# Changing a minibinder against a DUF6129 domain-containing protein

The target is a DUF6129 domain-containing protein from Pseudomonadota.

Target sequence: MISPERIAEVAAVVVAAGLSEETLARLRTDFADLHFTYCSDDDVGEREPAYAIPGCNIYLIDGSGHCLAFTNDPEVATGLVLAAVDDEI

Starting binder: QSERERIEEFANELYFSLKEQGKSPDEIKRIMKEELKKRGIKEKSFFALMMLILFEYYEGESSASMREFLRQ

The two are predicted to dock like this:
Amino acid sequence: MISPERIAEVAAVVVAAGLSEETLARLRTDFADLHFTYCSDDDVGEREPAYAIPGCNIYLIDGSGHCLAFTNDPEVATGLVLAAVDDEI
Amino acid sequence: QSERERIEEFANELYFSLKEQGKSPDEIKRIMKEELKKRGIKEKSFFALMMLILFEYYEGESSASMREFLRQ
């Protein structure tokens, strides 16, 4: 379970620090109970993100069982995918 | 979408079956990378993303490390 408040905290860190492996390392330290994956949004394909912020789409992952699944339910989520969106041109 | 659901299911089944066989994380990565190479363009990136997530969750592998491995 990941509360909306905690998701907003993660989003605020990304907005302030930018999306990078350095920021991921910080997030993993500050939110040690959560799993974080960093990727390009192009890798996710056509799924709607659970949350969107400038430059980053956020997806929820349920990894609690013997099966990893994308979910839209924060009650079962155990991690986040932080997906970089291409810069505006 | 059924194709993404199929890839999710396949990646999970492959990862967990190899882990049940007692294969090391490095062996699992190599085997899954070979399966990745067989995928078409649209499926390849999502399969690779599933590998990133699986190995981060269950093996503690960073996204950067996995990306470097897949680049080869």
């Amino acid at each position: 379970m990941i509360s909306p408040e905690r998701i907003a905290e993660v989003a605020a860190v990304v907005v302030a620090a930018g999306l990078s492996e350095e920021t991921l390392a910080r997030l993993r330290t500050d939110f040690a109970d959560l799993h974080f994956t960093y990727c390009s949004d192009d890798d996710v394909g056509e799924r709607e993100p659970a949350y969107a912020i400038p430059g980053c789409n956020i997806y929820l992952i349920d990894g609690s069982g013997h099966c990893l699944a994308f979910t839209n339910d924060p009650e079962v989520a155990t991690g986040l995918v932080l997906a970089a969106v291409d810069d505006e041109i | 979408q059924s194709e993404r659901e199929r890839i999710e299911e396949f990646a999970n089944e492959l990862y967990f079956s190899l882990k049940e066989q007692g294969k090391s994380p490095d062996e699992i990565k190599r085997i899954m990378k070979e399966e990745l190479k067989k995928r078409g363009i649209k499926e390849k990136s999502f399969f690779a993303l599933m590998m990133l997530i699986l190995f981060e969750y269950y093996e503690g592998e960073s996204s950067a490390s996995m990306r470097e491995f897949l680049r080869q």

Every structure and binding outcome here is a computed prediction, with nothing measured.

## Round 1: E8F/E56M

Problem: How would binding shift if the binder took on E8F/E56M?

Solution: It would likely weaken, so the starting design remains the incumbent. Binder position 8 trades a hydrogen bond to the backbone of target F70 for packing against that residue. M56 rests on target T37 and Y38, where the glutamate made little contact, while binder F46 leaves target V44. The lost hydrogen bond may matter, but neither change is tested alone.

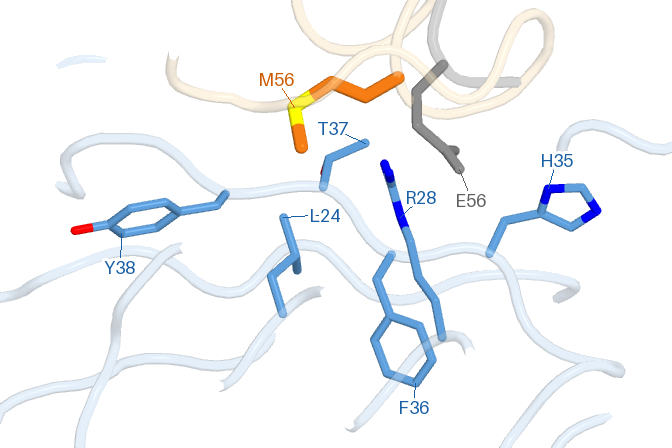
E56M near target T37 and Y38, with the old side chain gray, the new one orange and target residues blue. Each close-up shows one of several predicted models, with close polar atoms joined by dashes; only those that persist from model to model count as bonds in the text.

## Round 2: A64H

Problem: Would A64H compromise the binder's hold?

Solution: Unlikely; the hold probably stays the same. A64 lies against target E21 and hydrogen-bonds to it through its backbone, whereas histidine only grazes it. That contact seems dispensable, and the incumbent stays.

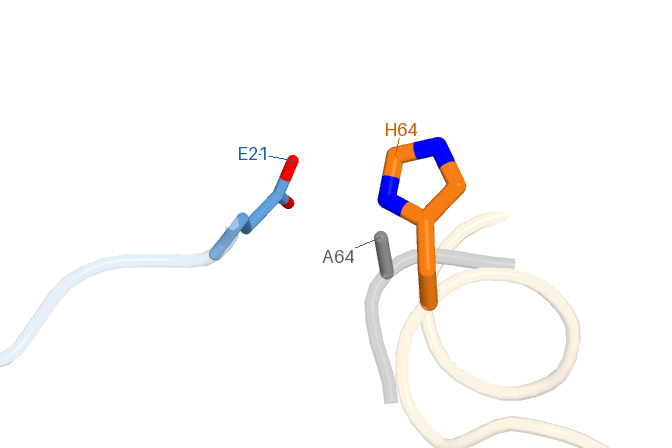
A64H beside target E21.

## Round 3: F16L/Y58F

Problem: With F16L/Y58F, does the binder become less sticky toward the target?

Solution: No, it is predicted to be about equally sticky, and the pair is set aside. L16 still meets target H66. Lacking the hydroxyl, F58 loses a hydrogen bond to the backbone of target G63, but its packing spreads from L68 to H66 and C67, which may compensate.

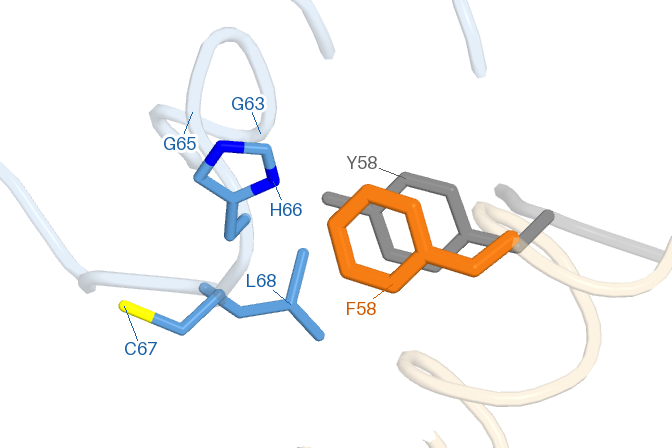
Y58F near target G63, H66, C67 and L68.

## Round 4: S45H

Problem: How would binding shift with S45H?

Solution: It would likely weaken sharply, so serine stays. S45 only brushes target D42 and D43, yet the histidine variant cannot be placed reliably on the target. Such faint contacts do not explain so large a loss.

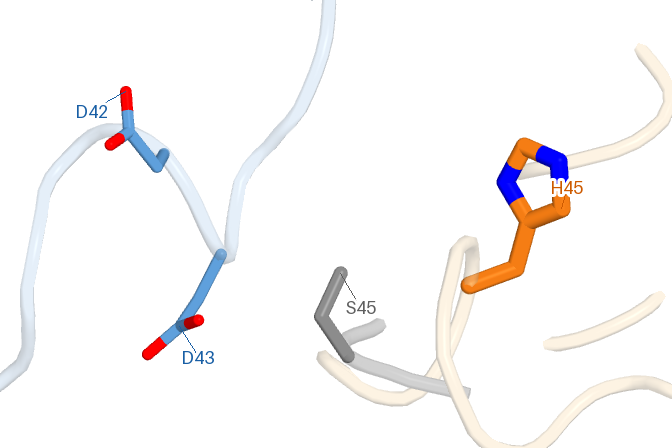
S45H overlaid on the incumbent's pose, by target D42 and D43.

## Round 5: E56R

Problem: Would E56R compromise the binder's hold?

Solution: Yes, likely severely, and it is dropped. E56 sits loosely beside target R28, H35, F36 and T37, and with arginine no dependable complex emerges. A long, positive side chain may be repelled by target R28.

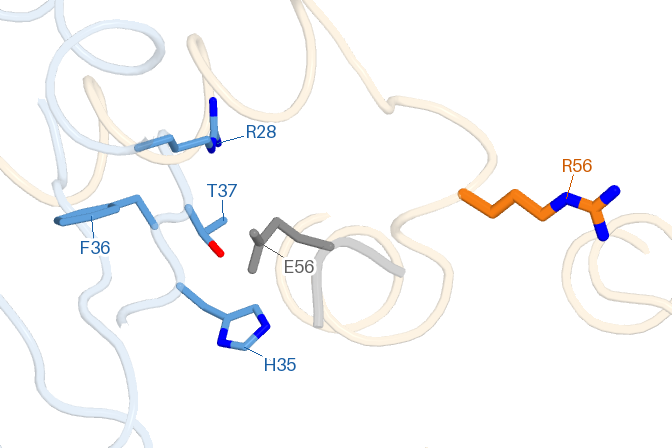
E56R overlaid on the incumbent's pose, near target R28 and T37.

## Round 6: E56P

Problem: Does E56P make the binder less sticky?

Solution: Yes, far less sticky in the prediction, which finds no clear way for it to bind. Position 56 lies in the binder's third helix, and proline, unable to donate a backbone hydrogen bond, probably distorts it. The incumbent stands.

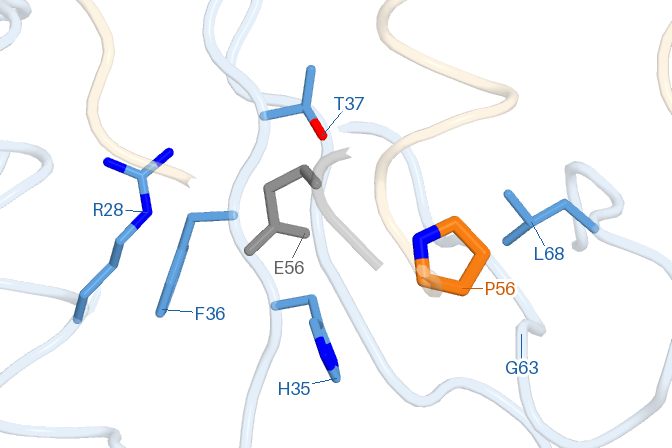
E56P overlaid on the incumbent's pose, near target H35, F36 and T37.

## Round 7: S63T

Problem: How would binding respond to S63T?

Solution: It would probably not shift, and threonine is not adopted. In the binder's fourth helix, S63 hydrogen-bonds to the backbone of target Y38, while T63 merely skims target E21, R28 and T37. Binder Y57 also loses its bond to target T78, so neither bond appears essential.

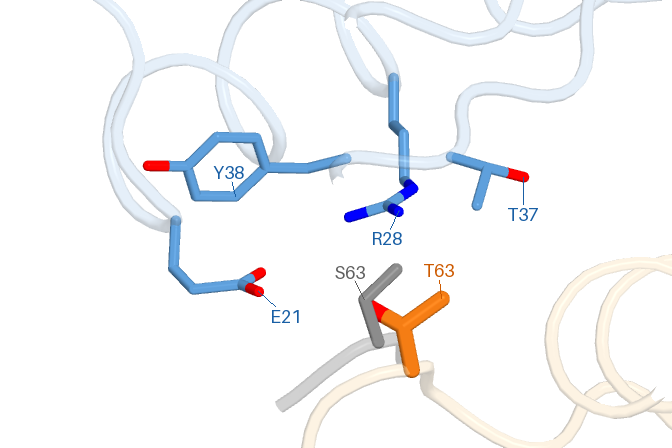
S63T among target E21, R28, T37 and Y38.

## Round 8: E56S

Problem: Would E56S loosen the binder's hold?

Solution: Unlikely; the hold is expected to stay level. Serine keeps light contact with target H35, F36 and T37 but no longer reaches R28. The glutamate apparently contributes little here, though it remains in the incumbent.

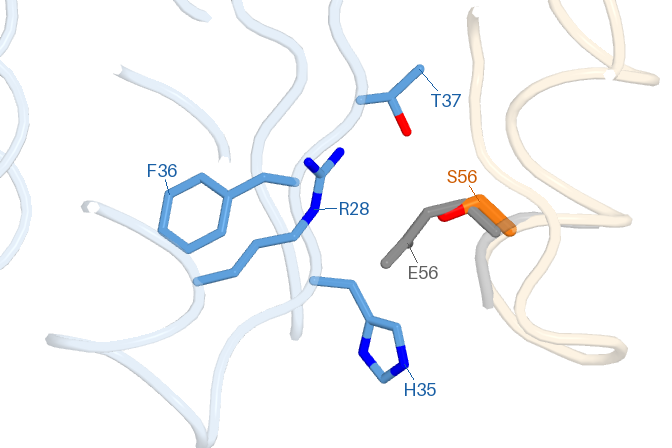
E56S facing target R28, H35, F36 and T37.

## Round 9: L52M/R67M

Problem: Is the binder less sticky with L52M/R67M?

Solution: No, probably just as sticky, and neither change is kept. M52 settles against target T37, which leucine hardly reached. M67 leans on target Y38 instead of bonding to its backbone, and binder Y58 loses its bond to target G63. The gains and losses may cancel.

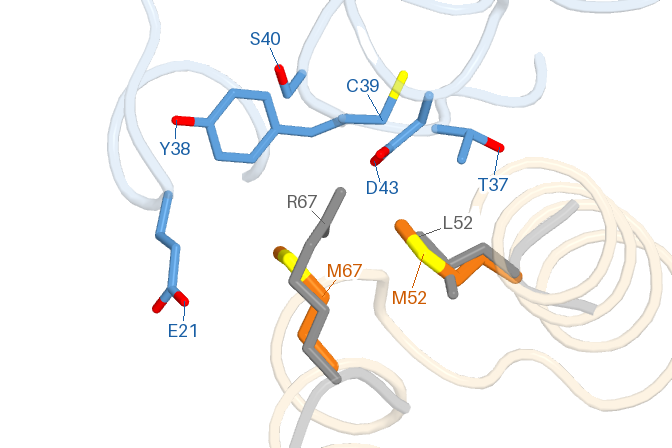
L52M and R67M near target T37, Y38 and C39.

## Round 10: E56L

Problem: How would binding shift if the binder took on E56L?

Solution: It would probably not move, leaving the incumbent in place. Leucine turns a glancing contact with target T37 into real packing, while binder I53 slips off target V81. Hydrophobic contact at position 56 seems insufficient for a gain.

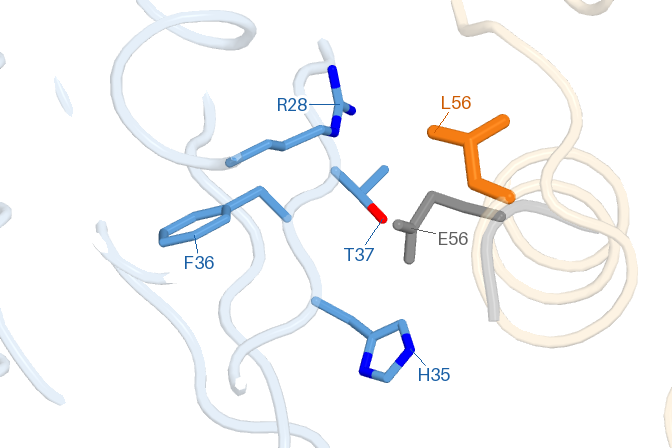
E56L beside target H35 and T37.

## Round 11: N12S/S63Y

Problem: Would N12S/S63Y compromise the binder's hold?

Solution: Unlikely; the hold would probably tighten, and this becomes the incumbent. In the binder's first helix, S12 keeps the hydrogen bond to the backbone of target L68 while shedding asparagine's packing on C67 and L68. Y63 lays its ring against target Y38 in place of serine's bond to that backbone.

Elsewhere, binder R4 gains a bond to the backbone of target V44, and binder R67 loses its own to target Y38. Aromatic packing or a closer fit of the first helix could be responsible, but the two changes cannot be separated.

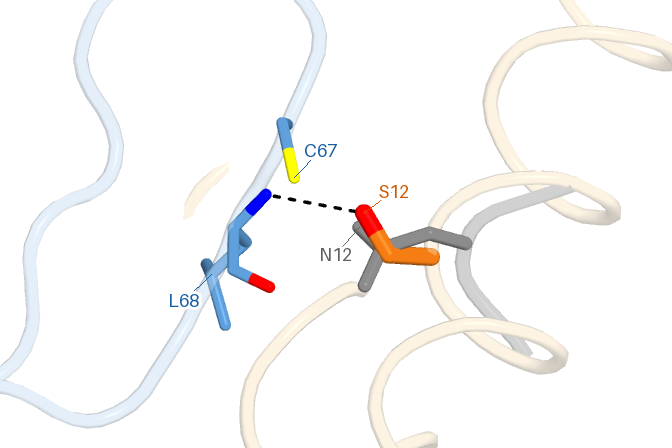
N12S next to target C67 and L68.

## Round 12: F46I/Y58K

Problem: With F46I/Y58K, does the binder become less sticky?

Solution: Yes, it is predicted to be far less sticky, with no trustworthy placement, and both changes are discarded. In the incumbent, F46 covers target F70, while Y58 lies on target G63 and L68 and bonds to the G63 backbone. Removing both rings and bringing a charge near target L68 plausibly spoils this hydrophobic fit.

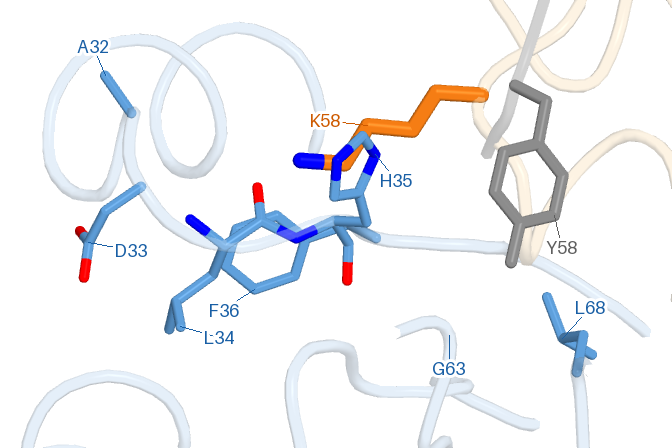
Y58K overlaid on the incumbent's pose, with target H35, G63 and L68.

## Round 13: F16K

Problem: How would binding shift with F16K?

Solution: It would likely weaken greatly, so phenylalanine stays. Its ring rests on target H66 and C67, and with lysine the binding arrangement becomes uncertain. Since leucine is tolerated alongside Y58F, this position seems to need a hydrophobic side chain, though not necessarily a ring.

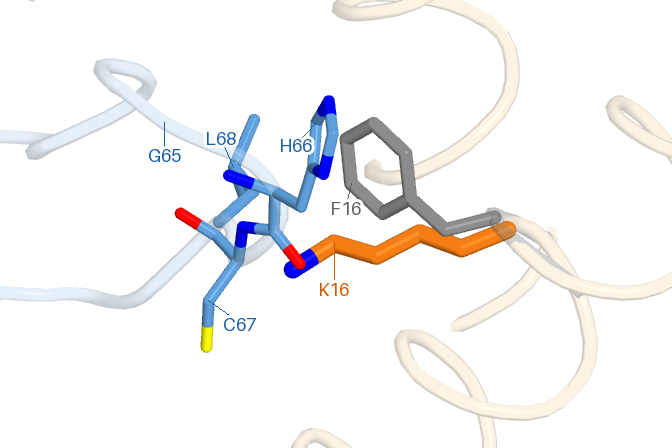
F16K overlaid on the incumbent's pose, by target H66 and C67.

## Round 14: E56Q

Problem: Would E56Q compromise the binder's hold?

Solution: Unlikely; the hold would probably tighten greatly, and Q56 joins the incumbent. Before this change, E56 has come to form a salt bridge with target R28 and a hydrogen bond to T37. Glutamine instead packs against T37 and bonds to the backbone of target Y38. Nearby, binder L49 gains contact with target F70, binder M50 with target L68, and binder Y57 adds a hydrogen bond to target H35.

Glutamine has glutamate's reach, but is uncharged and can donate hydrogen bonds. It may therefore be cheaper to bury against this target strand, while offering a bond that leucine cannot make and serine is too short to supply.

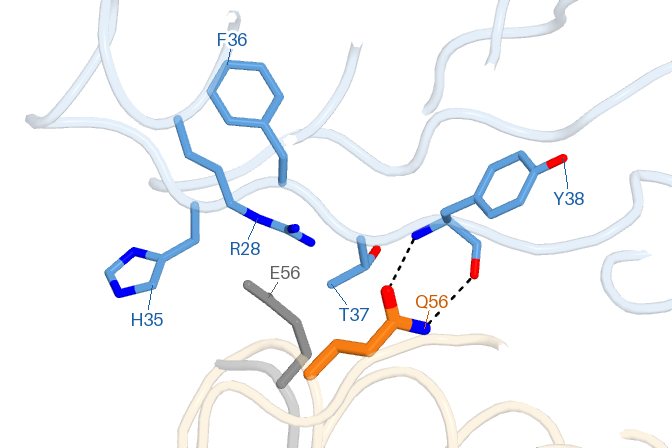
E56Q alongside target R28, T37 and Y38.

## Round 15: L54Y

Problem: Does L54Y leave the binder less sticky?

Solution: Yes, probably much less sticky, so leucine is retained. Tyrosine still touches target L68 and adds a hydrogen bond to its backbone, but binder S12 loses its bond to that backbone and binder I53 loses contact with the same residue. The larger ring appears to displace established partners.

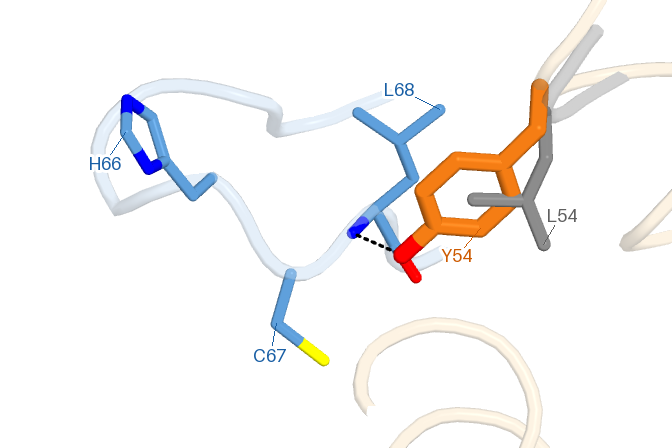
L54Y by target H66, C67 and L68.

## Round 16: E13D/S45R

Problem: How would binding shift if the binder took on E13D/S45R?

Solution: It would probably strengthen, and both changes enter the incumbent. Neither E13 nor S45 has a lasting target contact beforehand. Now R45 forms a salt bridge with target D43, while D13 just grazes target H66. Arginine's length and dependable charge may suit this acidic spot as histidine does not, although a contribution from D13 cannot be excluded.

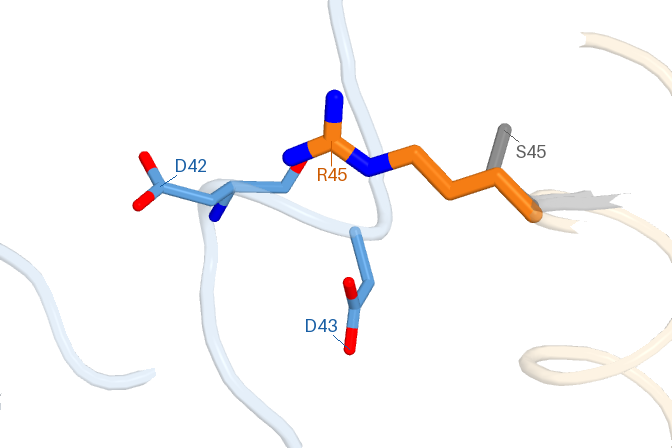
S45R near target D42 and D43.

## Round 17: F16N/I53L

Problem: Would F16N/I53L compromise the binder's hold?

Solution: Yes, likely badly; no convincing complex is predicted, and the incumbent stays. F16 normally lies on target H66, and binder I53 sits among target T37, L68 and F70. A polar residue at position 16 echoes F16K, but leucine's different branching might also fit poorly.

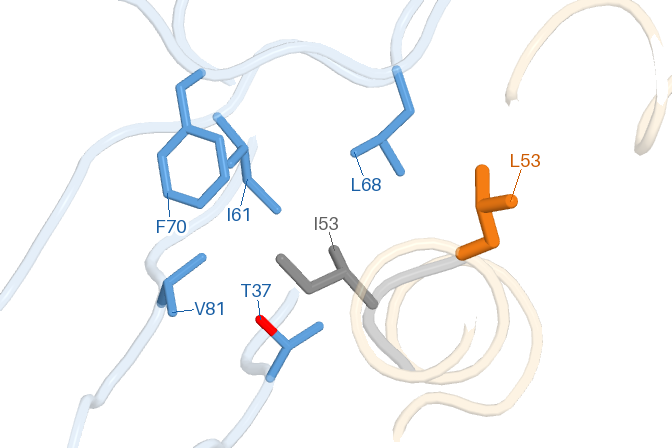
I53L overlaid on the incumbent's pose, among target T37, L68 and F70.

## Round 18: K23Y/L52I

Problem: Is the binder less sticky with K23Y/L52I?

Solution: Yes, it is modelled as far less sticky, and the pair is rejected. Binder position 23, in a loop, makes no stable target contact either way. L52 only brushes target D43, whereas I52 meets target A52, I53 and P54 as the binder shifts position. Binder R4 loses its bond to target V44, and binder E9 leaves target C67. Why the binder moves is unclear from these contacts.

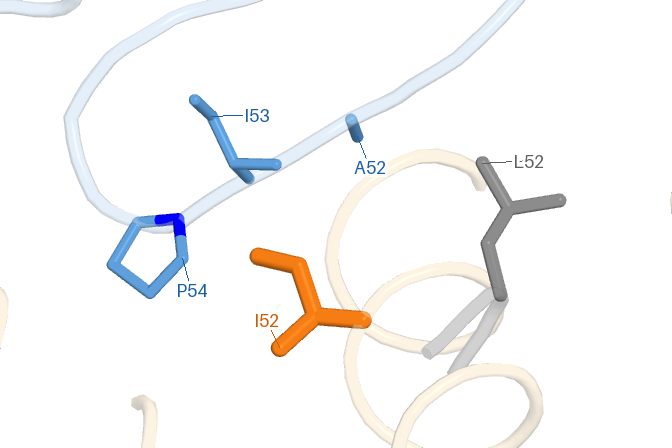
L52I near target A52, I53 and P54, with the old binder overlaid on the new pose.

## Round 19: S12N/Y58M

Problem: How would binding respond to S12N/Y58M?

Solution: It would likely weaken sharply, with no reliable bound arrangement, and neither change is kept. In the incumbent, S12 bonds to the backbone of target L68, and binder Y58 bonds to target G63 while covering L68. Because the starting design accommodates asparagine at position 12, losing the ring at 58 is the likelier cause, though this is not isolated.

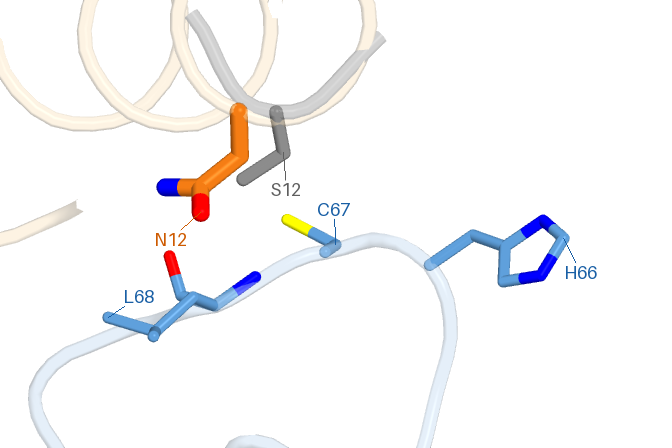
S12N overlaid on the incumbent's pose, by target C67 and L68.

## The resulting design

The best design carries N12S/E13D/S45R/E56Q/S63Y. It is predicted to bind far better than the start, and its interface is modelled with confidence.

Final binder: QSERERIEEFASDLYFSLKEQGKSPDEIKRIMKEELKKRGIKEKRFFALMMLILFQYYEGESYASMREFLRQ

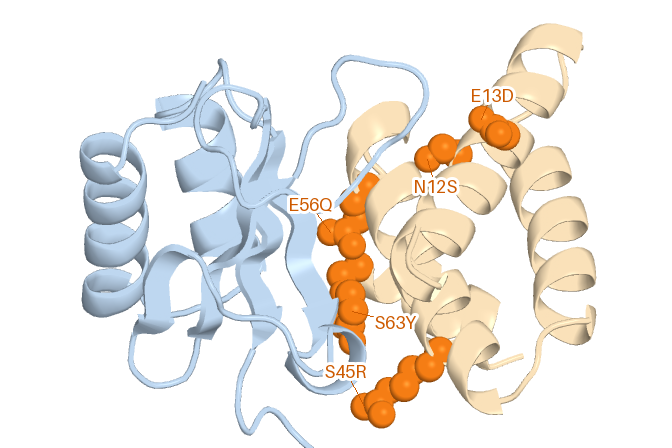
The whole final complex, with the target pale blue, the binder pale orange and side chains that differ from the start as orange spheres.

## What does this target want from a binder?

The predictions favor a hydrophobic face over target L68 and F70, supplied by F46, L49, M50, I53 and L54 of the binder's third helix. Binder Y57 and Y58 extend it, combining ring packing with hydrogen bonds to target H35, T78 and G63. Binder position 16 appears to need a hydrophobic side chain against target H66.

Around this core, they favor hydrogen bonds to the target's backbone, from binder R4, E8, S12 and Q56 to target V44, F70, L68 and Y38 respectively. The neutral amide at 56 is the clearest single gain. Arginine at 45, facing target D43, and tyrosine at 63, against target Y38, are also favored, though each only as part of a pair.

The predictions argue against arginine or proline at binder position 56, histidine at 45, lysine at 16 and tyrosine at 54. Less certainly, because the changes come in pairs, they also discourage asparagine at 16 and giving up the aromatic ring at 58.